# Shaping a Minibinder Against a Bacillus SLH Protein

The target is a Bacillus protein containing S-layer homology (SLH) domains. Its site combines a tryptophan-bearing loop, a glycine- and asparagine-rich loop, and neighbouring helices. All structures and effects of mutation described here are computed, not measured.

Target sequence: MKKLIISGVCVAVFGTTFFANNSMAETSGNTTNQGIQAASTQTSKFIDVPDWHWAYDEINYMVDHKIMLGYHNGYFGAVEKITREELAAFLYRTVKIPDRDMSQPLPFNDINDSMFKKEIAAGYKSGIFSSASDGRFNPKGIVTRAELAQTFKNAFGLNKKFDHQFNDTQGHWANEAVEILYSNGITGGVGNNNFNPDGTVTREQLAVFLYRAIPMSIKDLRDNAK

Starting binder, 82 residues: MELTKPEQIFELLKQLLRRVAGITLPGDDEDITAEDIVDIILKAVTDPDVKRQLEEIKRMLQNGDDDDDIIAAVKKLYKSQI

Initially, binder residues Leu3, Gln8, Glu11 and Leu12 gather around target Trp52, while Lys75, Tyr78 and Lys79 of binder helix 4 rest against target Trp54. The binder's terminal Ile82 nestles among target Trp54, Gln205, Val208 and Phe209. Each step mutates the parent, meaning the best design so far, and is compared with it.

## The Asn192 loop and Trp54 of the target

Step 1. With Thr46→Ser, the binder's predicted hold on the target is essentially unchanged. This loop threonine hydrogen-bonds to target Asn192 through both backbone and side chain. The pose shifts and the backbone bond goes, but serine keeps the hydroxyl and its bond, which may suffice here. The parent stays.

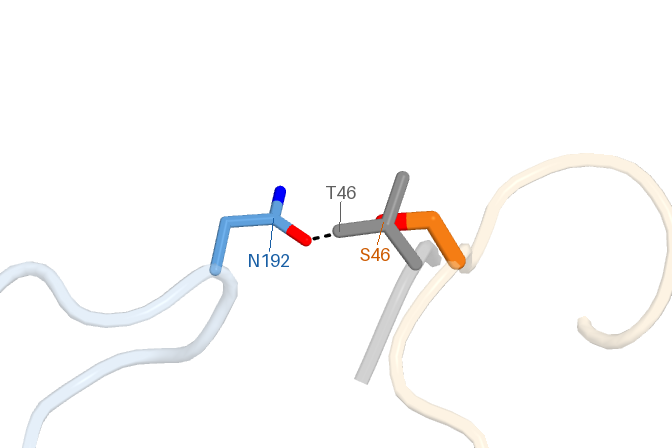
Thr46→Ser beside target Asn192, with the old side chain gray, the new one orange and the target residue blue. Each close-up shows one of several predicted models, with close polar atoms joined by dashes; a bond that most other predictions lack is treated as absent in the text.

Step 2. Taken alone, Tyr78→Gln is predicted to bind less tightly than the parent. Both side chains lie against target Trp54, but a flexible amide probably covers the indole less well than an aromatic ring. The binder moves, bringing its Arg19 away from the like charge of target Arg145 and onto Trp54, without making up the loss.

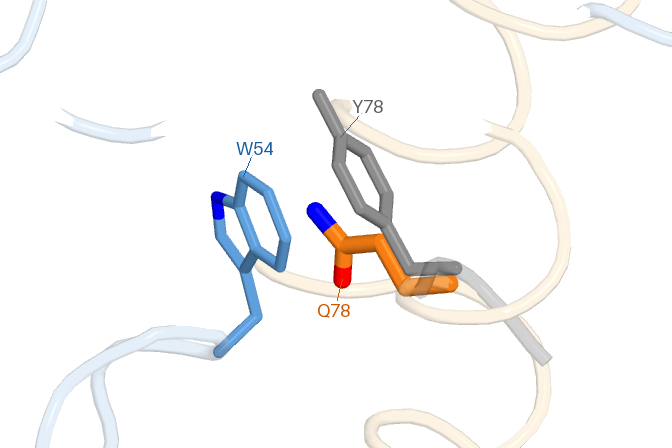
Tyr78→Gln beside target Trp54.

Step 3. The variant pairing Lys14→Arg with Tyr78→Gln is compared with the parent, and its predicted binding is judged worse. Position 14, in binder helix 1, makes no lasting target contact with either side chain. Gln78 again meets target Trp54 in a shifted pose, so the missing ring is a plausible cause.

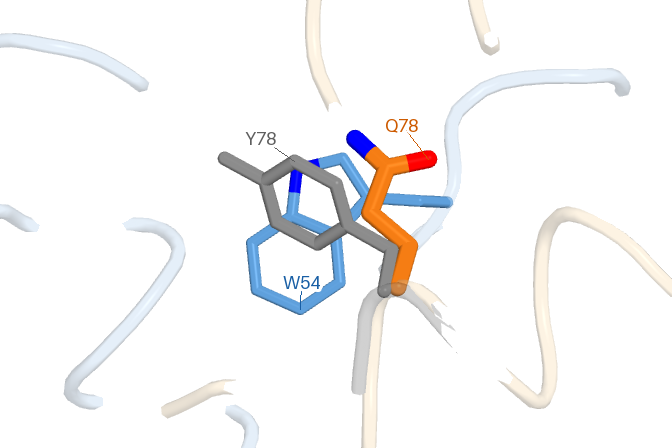
Tyr78→Gln in the double mutant, with target Trp54.

Step 4. With Thr46→Ser and Tyr78→Gln together, the modelled hold loosens. Ser46 keeps both bonds to target Asn192, and Gln78 stays against target Trp54. As the pose shifts, binder Arg19 gains contact with Trp54 and a salt bridge to target Glu204, apparently too little to replace the tyrosine.

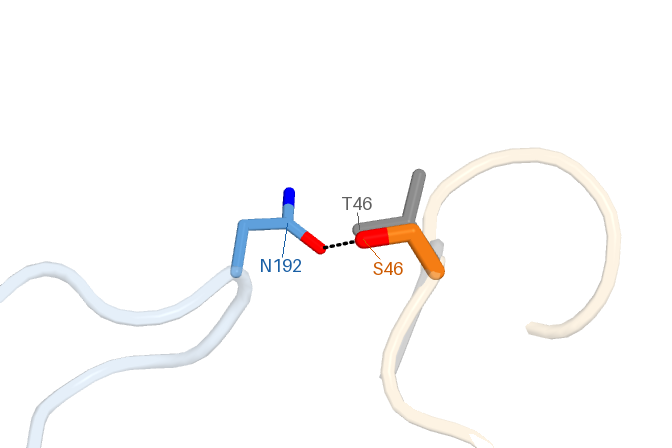
Thr46→Ser near target Asn192, with the old binder laid onto the new pose.

Step 5. On its own, Thr46→Glu is expected to bind about as tightly as the parent. Glutamate retains the backbone bond to target Asn192 and leans against that residue in place of the side-chain bond. The hydroxyl therefore seems dispensable in this parent, which is retained.

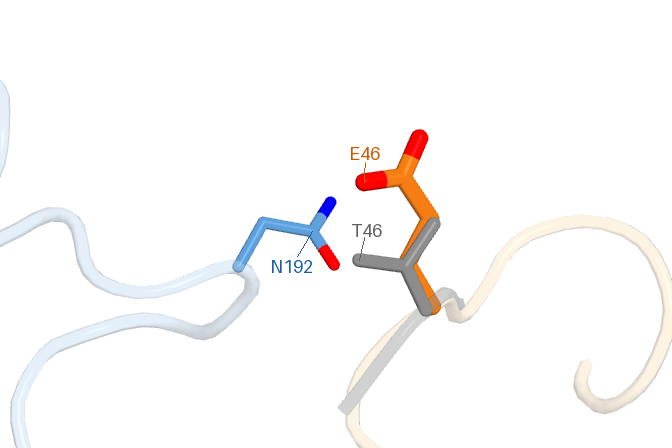
Thr46→Glu beside target Asn192.

## Helix 1 and the binder's loops

Step 6. The Phe10→Leu, Val20→Asp variant is set against the parent, and its computed binding is roughly equivalent. Neither helix 1 position engages the target steadily, before or after. A shift lets binder Asp47 hydrogen-bond to target Asn192, but with no net benefit, and neither mutation is kept.

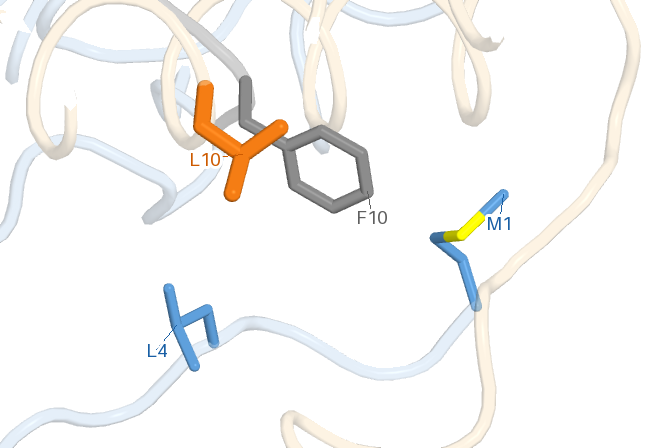
Phe10→Leu with target Met1 and Leu4.

Step 7. With Glu30→Ile and Gln81→Tyr, the predicted hold loosens greatly. Loop position 30 has no stable target contact in either form. Near the binder's tail, Gln81 hydrogen-bonds to the backbone of target Gly191, whereas tyrosine only grazes Gly189 and Val190. The binder also repositions: its Leu3, Gln8 and Glu11 leave target Trp52, and its Lys14 reaches target Glu204. The lost bond may matter, but the two mutations cannot be separated.

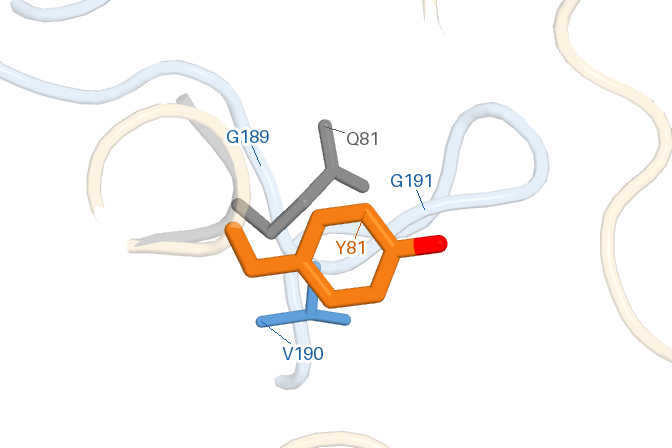
Gln81→Tyr with target Gly189, Val190 and Gly191.

Step 8. The Asp28→Thr, Asp47→Ala variant is predicted to bind far less tightly than the parent. These loop aspartates merely brush target Lys3 and Asn192, respectively; threonine loses its faint contact and alanine keeps its own. Such small differences explain little, though the binder again moves its Leu3, Gln8 and Glu11 off target Trp52.

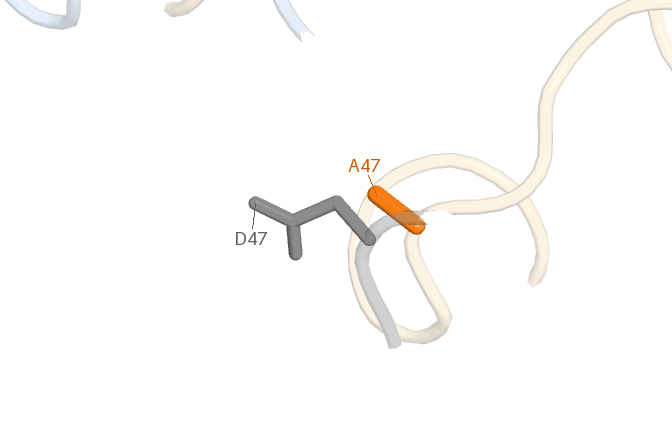
Asp47→Ala, with no target residue near enough to draw.

Step 9. Asp31→Arg is weighed against the parent, and its modelled binding is worse. Neither residue at this loop position holds onto the target, so direct contacts give no explanation. The charge reversal accompanies a similar rearrangement, with binder Pro6 meeting target Val190 and binder Arg18 meeting target Trp52. The starting design remains the parent.

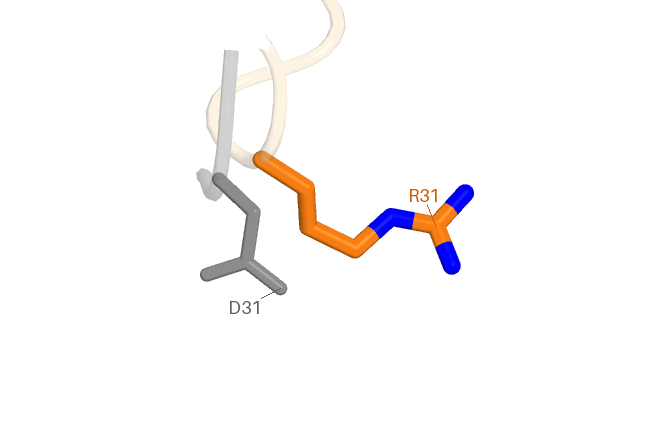
Asp31→Arg, with the old binder laid onto the new pose and no target residue near enough to draw.

Step 10. With Ile23→Thr and Tyr78→Gln, the predicted hold tightens. Loop residue Ile23 has no steady partner, but threonine settles against target Trp52, while Gln78 remains on target Trp54. Binder Leu3, Gln8 and Glu11 release Trp52, and binder Pro6, Phe10 and Lys14 meet target Val190, Trp54 and Glu204, respectively.

Comparison with step 2 suggests that Thr23 makes the difference, at least alongside Gln78. It may support an arrangement resembling those that fare poorly in steps 7 to 9. Both mutations enter the new parent.

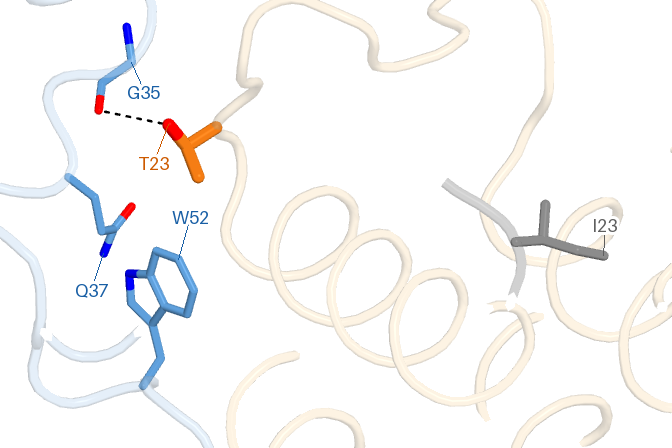
Ile23→Thr with target Gly35, Gln37 and Trp52, the old binder laid onto the new pose.

Step 11. Taken alone, Lys14→Arg is predicted to bind far more tightly than this parent. Arginine preserves lysine's salt bridge to target Glu204 and adds contact with target Val79, plausibly because its broad guanidinium group offers packing surface as well as charge. Elsewhere, binder Glu7 and Asp47 gain hydrogen bonds while Ala44 and Lys75 lose some. The same mutation brings no rescue in step 3, where it lacks a target partner. Here it is carried forward.

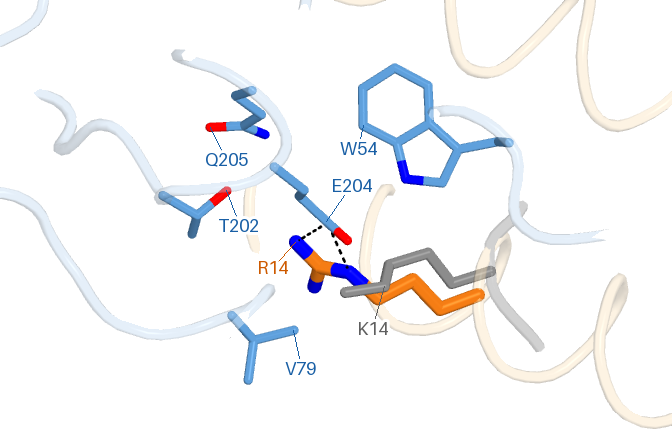
Lys14→Arg among target Trp54, Val79, Thr202, Glu204 and Gln205.

Step 12. The Phe10→Asp, Leu25→His variant is compared with the parent, and its predicted binding is far worse. Binder Phe10 rests on target Trp54 and binder loop residue Leu25 on target Phe18. Both contacts vanish, as does that of binder Arg14 with target Val79. Polar replacements probably suit these aromatic surfaces poorly, although either could dominate the loss.

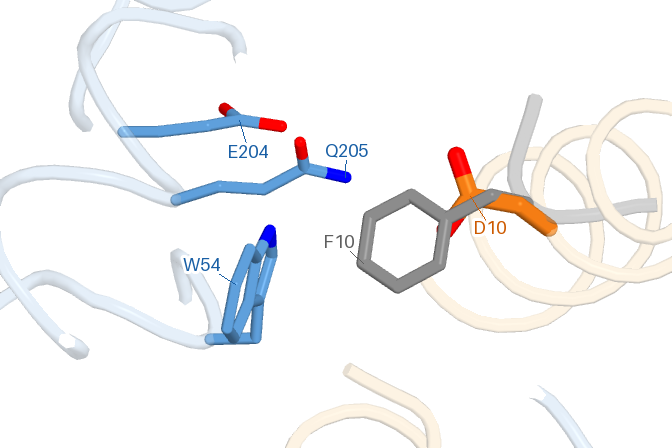
Phe10→Asp with target Trp54, Glu204 and Gln205.

## The binder's C-terminus and the interface rim

Step 13. With Leu17→Tyr and Ile82→Val, the computed hold loosens sharply. Leu17, in helix 1, spans target Trp52, His53 and Trp54, none of which the bulkier tyrosine retains. Valine keeps the terminal backbone bonds but, one carbon smaller, loses target Val208 and Arg212. The binder slips back toward its starting contacts, and either change in fit could be responsible.

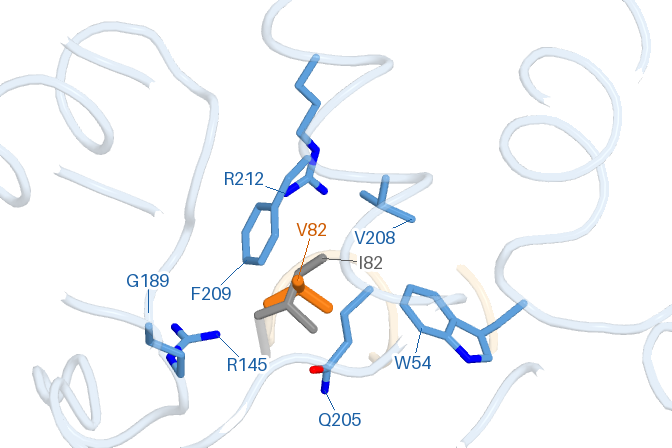
Ile82→Val among target Trp54, Arg145, Gly189, Gln205, Val208, Phe209 and Arg212.

Step 14. By itself, Thr46→Ser is expected to bind much less tightly than the parent. Serine keeps the hydrogen bond to target Asn192 and even adds a backbone one, so local contacts do not explain the result. However, binder Pro6 and Glu7 leave target Asn196, and starting contacts with target Trp52 return. A mutation tolerated in step 1 thus appears to unsettle the newer pose.

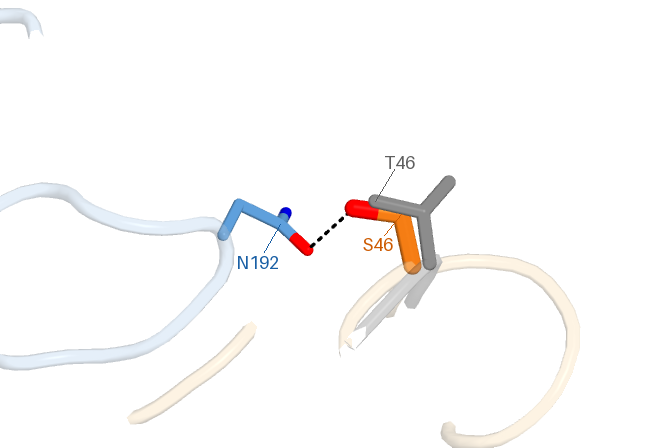
Thr46→Ser beside target Asn192, with the old binder superimposed on the new pose.

Step 15. The Ala44→Glu, Val74→Ile variant is set against the parent, and its modelled binding is better. These positions, in helices 2 and 4, have no persistent target contact before or after, so the effect is presumably indirect. The pose adjusts: binder Thr4 bonds to target Asn196, and binder Glu7 switches from Asn196 to target Thr200. Both mutations are kept, with neither individually credited.

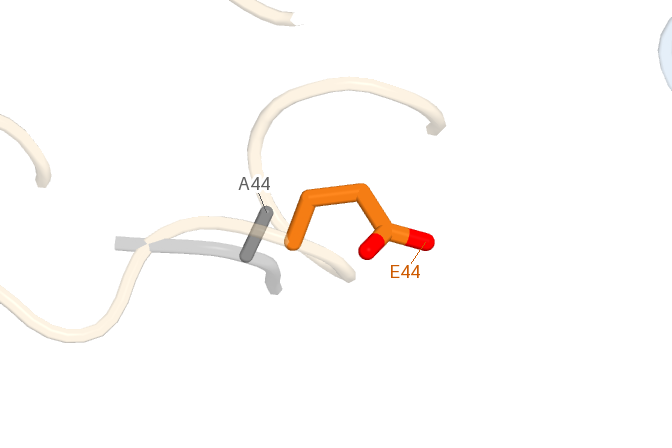
Ala44→Glu, with no target residue near enough to draw.

Step 16. With Glu7→Leu and Ile82→Gly, the predicted hold loosens greatly. No reliable pose emerges, so only the old contacts can guide interpretation. Leucine cannot reproduce the side-chain hydrogen bonds of Glu7 to target Thr200, and glycine has nothing to fill the pocket around Ile82. Either loss could matter, and the parent stands.

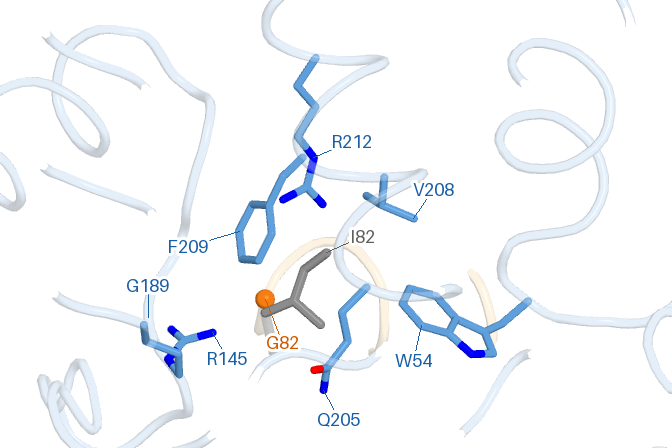
Ile82→Gly with target Trp54, Arg145, Gly189, Gln205, Val208, Phe209 and Arg212.

## The whole interface

The best design comes from step 15 and is predicted to bind far better than the start, with a confidently modelled interface. It carries Lys14→Arg, Ile23→Thr, Ala44→Glu, Val74→Ile and Tyr78→Gln.

Final sequence: MELTKPEQIFELLRQLLRRVAGTTLPGDDEDITAEDIVDIILKEVTDPDVKRQLEEIKRMLQNGDDDDDIIAAIKKLQKSQI

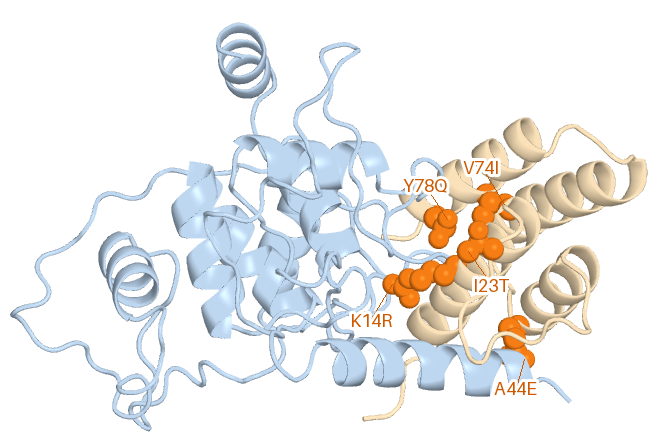
The final complex, with the target pale blue, the binder pale orange and side chains that differ from the start as orange spheres.

The predictions favor a binder that covers both target tryptophans: Leu17, Arg18, Ala21 and Thr23 against Trp52, and Phe10, Lys75, Gln78 and Lys79 against Trp54. They favor arginine at binder position 14, facing target Glu204, and a terminal isoleucine that reaches target Val208 and Phe209 while its backbone bonds to target Arg145, Thr187 and Gly189. At the rim, polar binder residues Thr4, Glu7, Thr46 and Asp47 supply hydrogen bonds to target Asn192, Asn196 and Thr200.

On the evidence of paired mutations only, the predictions disfavor polar residues at binder positions 10 and 25, tyrosine at 17, leucine at 7 and smaller side chains at 82. Serine at 46 is disfavored by itself once helix 1 has repositioned, so a mutation tolerated in one pose needs checking again in another.